# Mutating a minibinder against a Vibrio TetR-family regulator

The target was a TetR-family transcriptional regulator from Vibrio.

Target sequence: MWKYRFFYANLPEILQRDPKLHEEYIEVQERLQGNLINILRAFVELELLTLNEKELKSLVTTLHMMAVGWLSYQSAMSPRTKITEEVIQQGMLQMIHVVKPLATSRGKEQLTLLEDGVRMMGSTTS

Starting binder: RRRRRRIIERIKSDLRELFKDFSDLAKIFSDDDDDDDDDIRSRFRDVLGWDLYFFIDFIKALFALVNALANE

All structures and binding effects here are model predictions, and experiments might show otherwise.

## Round 1: Asp14Asn and Phe44Asp

With Asp14Asn and Phe44Asp in place, the binder was predicted to bind better. In helix 1, Asn14 kept the contact with target Ile39 and added a hydrogen bond to target Asn38. In helix 2, Phe44 had rested against target Ile14, whereas Asp44 found no steady partner in this model. Neither mutation could be credited alone, and both entered the current lead.

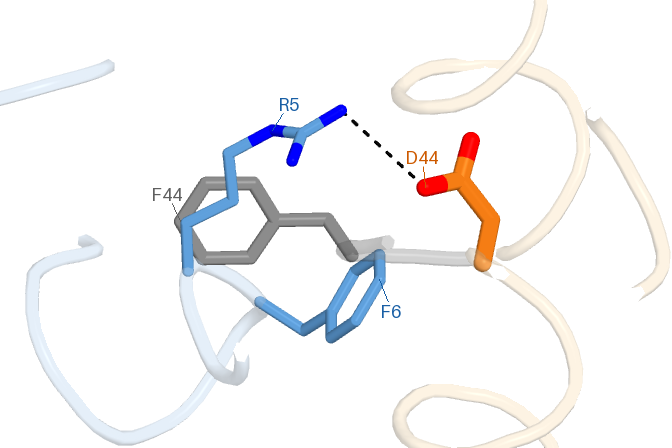
Phe44Asp near target Arg5 and Phe6, with the old side chain in gray, the new in orange and target residues in blue. Only one of the repeated predictions is pictured each time, with dashes for its possible hydrogen bonds; the description keeps to bonds found in a majority of the models.

## Round 2: Phe55Gln and Asp57Ser

Computed binding for Phe55Gln with Asp57Ser was about the same as the current lead's. In helix 2, Gln55 traded the ring's contact with target Ala67 for hydrogen bonds to target Tyr25 and Gln29. Ser57 kept target Met92 but lost Met121. The binder shifted, and gains and losses may have cancelled. Neither mutation was kept.

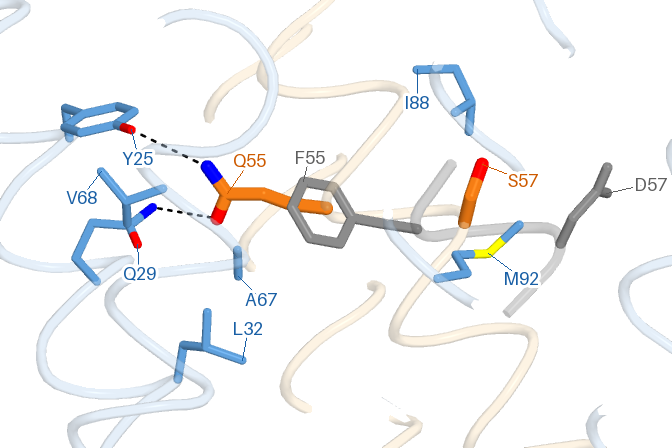
Phe55Gln and Asp57Ser with target Tyr25, Gln29, Ala67 and Met92.

## Round 3: Phe55Gln

The variant carrying only Phe55Gln was predicted to bind worse. Gln55 touched target Ala67 and hydrogen-bonded to Gln29, but the binder moved, breaking the salt bridge from its Arg10 to target Glu45. The new hydrogen bond apparently did not repay the lost ring and altered pose, and the current lead stood.

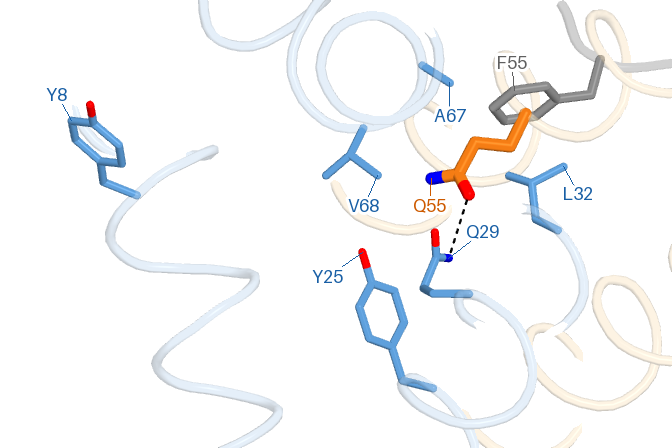
Phe55Gln with target Gln29, Leu32 and Ala67.

## Round 4: Ile28Arg

Ile28Arg was a predicted gain for binding. In helix 1, Ile28 had lain against target Leu21, Glu24 and Val28. Arginine kept only Glu24, but formed a salt bridge with it. A positive charge probably suited this acidic neighbour better than a hydrocarbon did, and Arg28 joined the current lead.

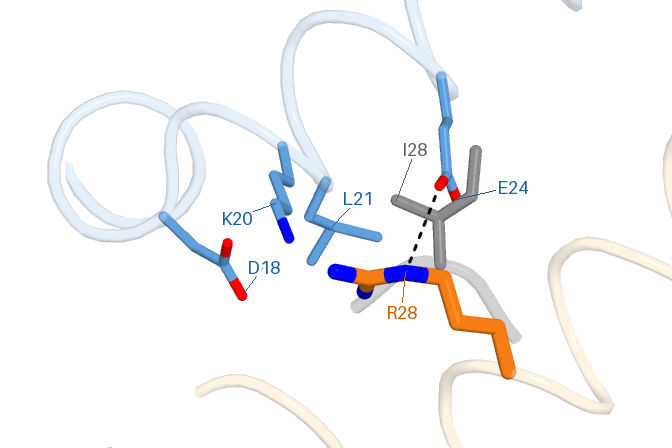
Ile28Arg with target Leu21 and Glu24.

## Round 5: Arg4Asp and Leu69Arg

Under Arg4Asp and Leu69Arg, the modelled interaction was strongly disfavoured. Asp4 still touched target Leu46 and removed a positive charge near target Arg106. Arg69, replacing a leucine that met target Leu48 and Gln110, hydrogen-bonded to the backbone of target Leu46 but brought its own charge beside Arg106. That repulsion may have contributed, and the pair was dropped.

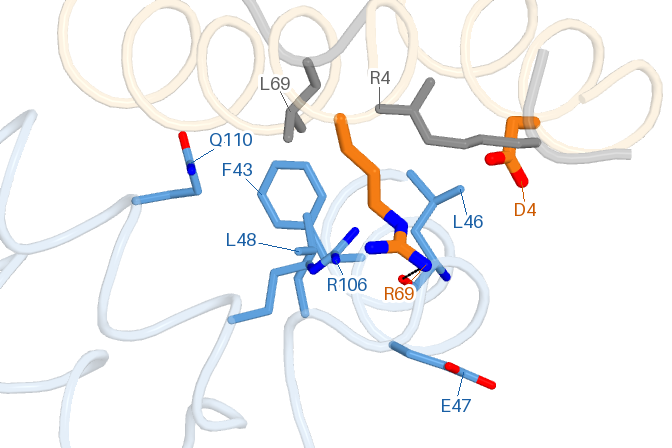
Leu69Arg and Arg4Asp with target Leu46, Leu48, Arg106 and Gln110.

## Round 6: Leu15Val and Asp44Pro

Once Leu15Val and Asp44Pro were introduced, the design became a far weaker binder in the model. The shorter Val15 hardly reached target Ile39. In the current lead, Asp44 now touched target Ile14 and formed a salt bridge with Arg17; proline gave up both for target Phe7. Proline also lacks the backbone NH a helix needs, so it may have distorted helix 2. Both were discarded.

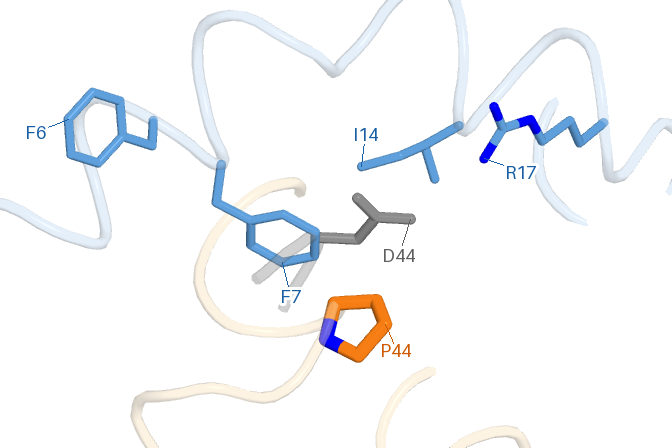
Asp44Pro with target Phe7, Ile14 and Arg17.

## Round 7: Asp21Tyr

With Asp21Tyr in place, the binder was expected to bind worse. Tyrosine preserved this helix 1 position's contacts with target Val28 and Arg31, but the salt bridge to Arg31 became a hydrogen bond. The ring seemingly offered too little in exchange, so Asp21 stayed.

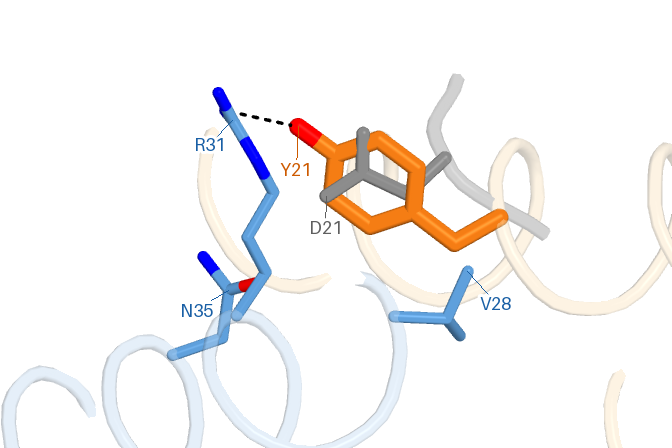
Asp21Tyr with target Val28 and Arg31.

## Round 8: Phe22Val and Arg43Trp

The computation for Phe22Val with Arg43Trp gave weaker binding. Phe22 had covered target Val28 and Leu32, while valine only grazed Leu32. Trp43 kept arginine's contact with target Phe6 and added Lys3. Lost hydrophobic reach at position 22 was one possible cause, though untested alone. The current lead was unchanged.

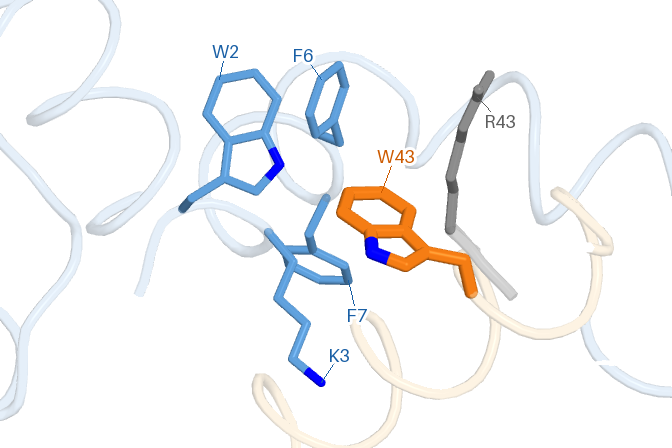
Arg43Trp with target Lys3 and Phe6.

## Round 9: Leu25Arg, Arg41Met, Asp44Arg and Glu72Ala

The variant combining Leu25Arg, Arg41Met, Asp44Arg and Glu72Ala was predicted to bind far worse, and could not be placed reliably on the target. Leu25 had contacted target Glu24, Tyr25 and Val28, while Arg41 had no steady partner. Asp44 and Glu72 had paired with target Arg17 and Arg106, respectively. Removing both acids may have hurt, but blame could not be assigned, and all were dropped.

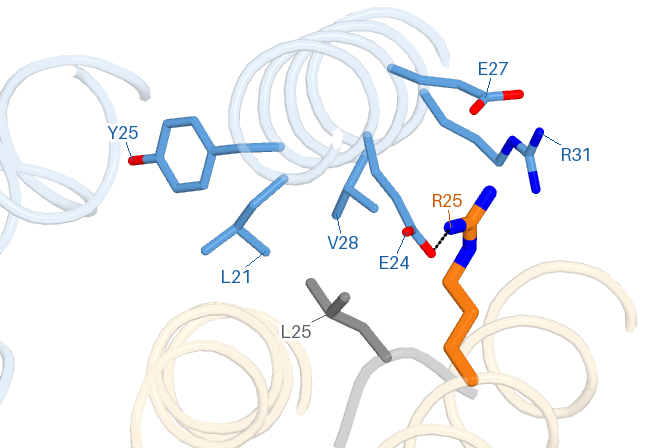
Leu25Arg with target Glu24, Tyr25 and Val28.

## Round 10: Arg28Lys

Arg28Lys was essentially binding-neutral in the model. Lysine reproduced both the packing and the salt bridge with target Glu24, suggesting that positive charge mattered more than arginine's particular shape. The current lead retained Arg28.

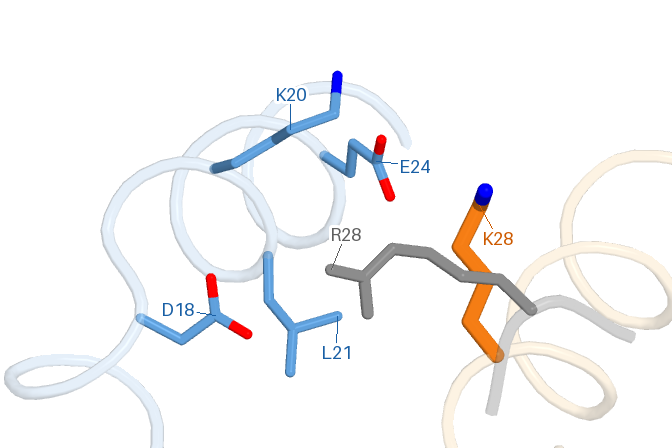
Arg28Lys with target Glu24 and Leu21.

## Round 11: Asp44Ala

Under Asp44Ala, the predicted interaction was disfavoured. Alanine still touched target Ile14 but could not pair with Arg17. Because this mutation came alone, it gave the clearest sign that the acid was useful here, and Asp44 remained.

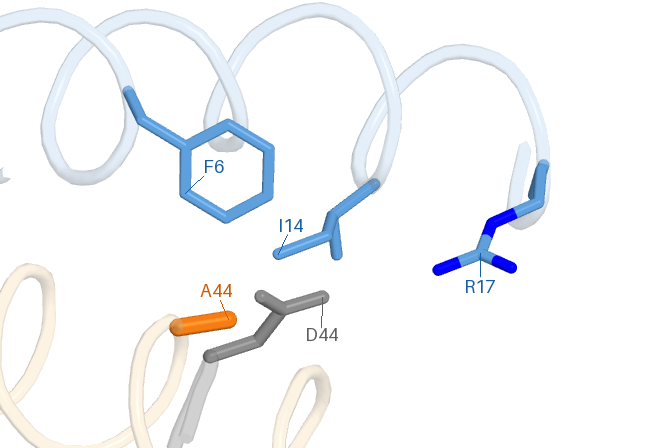
Asp44Ala with target Ile14 and Arg17.

## Round 12: Leu65Pro

Once Leu65Pro was introduced, predicted binding became far weaker, with no dependable docked arrangement. Leu65 had sat against target Gln110 and Leu114. Proline probably both removed that packing and disrupted helix 2, and it was not kept.

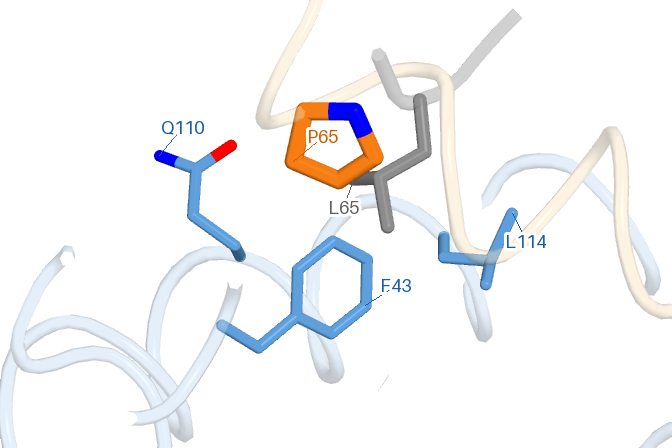
Leu65Pro with target Phe43, Gln110 and Leu114.

## Round 13: Ile11Trp and Leu48Glu

With Ile11Trp and Leu48Glu in place, the binder was expected to bind far worse, and its position was uncertain. Ile11 had fitted against target Ile39, Ala42 and Phe43, and binder Leu48 against target Leu11 and Leu21. Tryptophan may have crowded the first patch, or glutamate buried a charge in the second. Neither went forward.

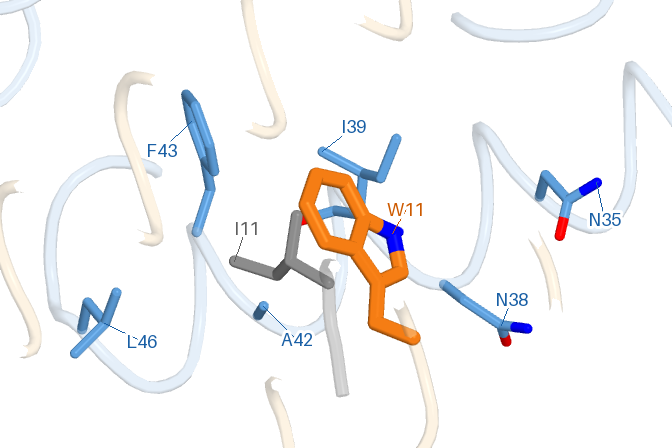
Ile11Trp with target Ile39, Ala42 and Phe43.

## Round 14: Asp21Ala, Asp51Val, Phe55Gln and Ala61Leu

Computed binding for Asp21Ala, Asp51Val, Phe55Gln and Ala61Leu together was tighter. Ala21 surrendered the salt bridge to target Arg31. Val51 removed a charge beside target Val68 and Leu71, though it too made only glancing contact. Gln55 again hydrogen-bonded to target Gln29, and Leu61 reached target Met92, Ile96 and Leu114, where alanine had made little contact.

A better hydrophobic match at positions 51 and 61 may have outweighed the costs, since Phe55Gln alone had been unfavourable. No mutation could claim the gain, and all entered the current lead.

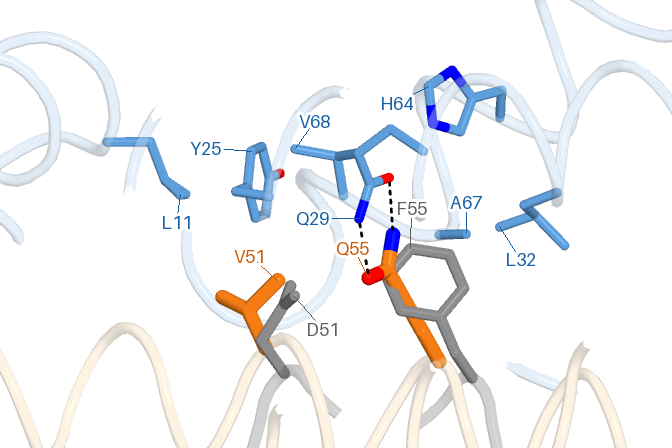
Phe55Gln and Asp51Val with target Gln29, Ala67 and Val68.

## Round 15: Phe22Ala and Leu48Lys

The Phe22Ala and Leu48Lys variant was predicted to bind far worse. Ala22 lost target Leu32 and scarcely met Val28. Lys48 left the leucine's partners, target Leu21 and Tyr25, for Ile14, and binder Asp44 lost its salt bridge to target Arg17. As in round 13, a charge at position 48 may have suited its nonpolar surroundings poorly. The pair was set aside.

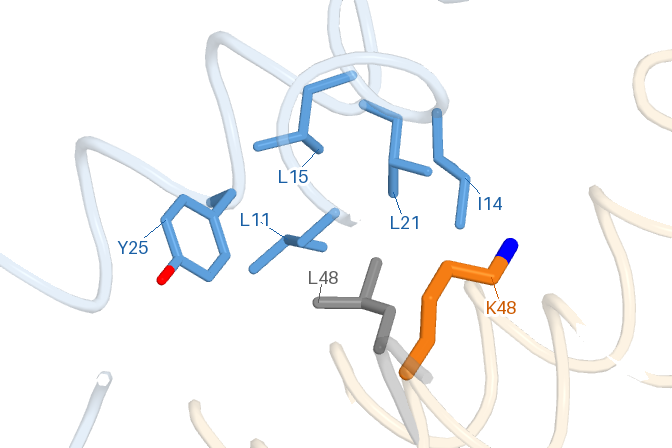
Leu48Lys with target Ile14, Leu21 and Tyr25.

## Round 16: Phe22Met and Ala68Ile

Phe22Met with Ala68Ile was a modelled gain for binding. Met22 lost target Leu32 but, unlike valine or alanine, stayed packed against Val28. Near the end of helix 2, Ala68 had only brushed target Gln110, while isoleucine settled against both Gln110 and Phe43. Binder Gln55 also gained a hydrogen bond to the backbone of target Ala67. The added packing may explain the result, and both mutations joined the current lead.

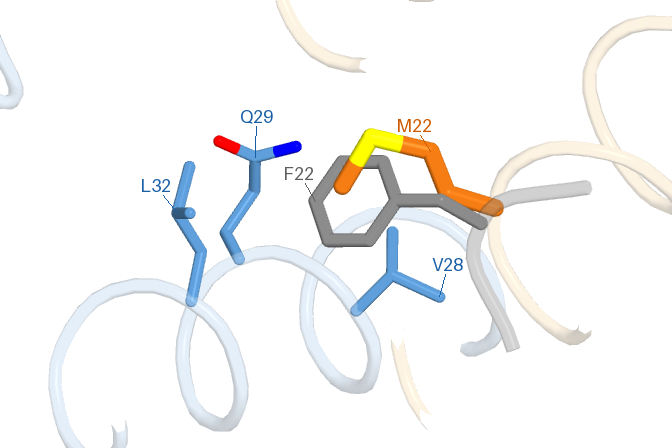
Phe22Met with target Val28, Gln29 and Leu32.

## Round 17: Val47Trp and Phe54Asn

Under Val47Trp and Phe54Asn, the computed interaction was strongly disfavoured. Trp47 left valine's patch of target Phe6, Phe7 and Ile14 for Leu71 and Ser72. Phe54 had nestled among target Ala67, Trp70, Leu71, Ile88, Gly91, Met92 and Met95; asparagine kept only Leu71 and a hydrogen bond to the Ala67 backbone. Either displaced bulk or an emptied hydrophobic pocket could have been costly, and both mutations were dropped.

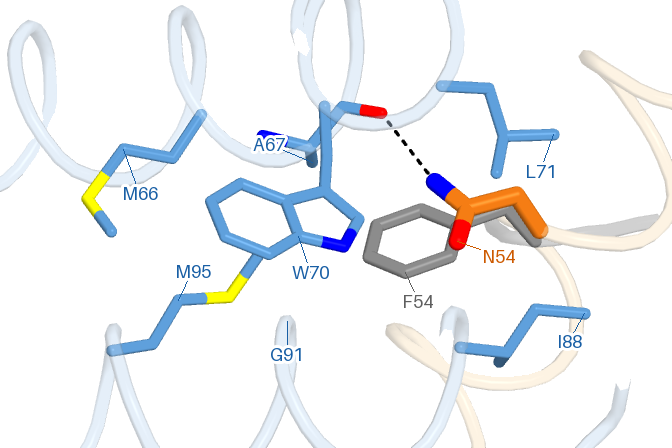
Phe54Asn with target Ala67, Trp70, Leu71, Ile88 and Met95.

## What the predictions favoured

The best design came from round 16 and was predicted to bind far better than the start, with a confidently modelled interface. It carried Asp14Asn, Asp21Ala, Phe22Met, Ile28Arg, Phe44Asp, Asp51Val, Phe55Gln, Ala61Leu and Ala68Ile.

Final binder: RRRRRRIIERIKSNLRELFKAMSDLAKRFSDDDDDDDDDIRSRDRDVLGWVLYFQIDFIKLLFALVNILANE

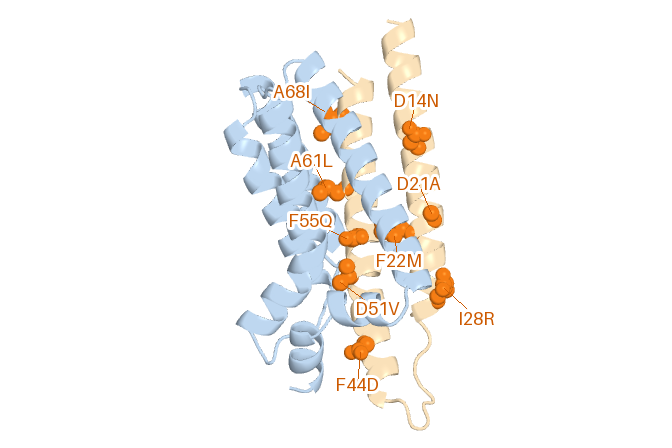
The final complex, with the target in pale blue, the binder in pale orange and side chains that differ from the start as orange spheres.

The predictions favoured a largely hydrophobic face on binder helix 2. Val47 and Leu48 covered the target's patch from Phe6 to Tyr25, aromatic Phe54 and Phe58 lay against target Ala67, Met92 and Met95, and aliphatic Leu61, Leu65, Ile68 and Leu69 continued toward target Phe43 and Leu114. On helix 1, Ile11 and Leu18 supplied further packing, and position 22 appeared to need a long nonpolar side chain to reach target Val28.

Charge was favoured where it met an opposite charge: arginine or lysine at binder position 28 for target Glu24, and aspartate at 44 for target Arg17. Binder Glu72 similarly paired with target Arg106. Gln55 bonded to target Gln29, but was part of an improvement only alongside other mutations.

The models argued against helical proline, most directly at binder position 65. On evidence from combined mutations, they also disfavoured charge at 48, arginine at 69 beside target Arg106, tryptophan at 11 or 47, and small side chains at 22 or 54.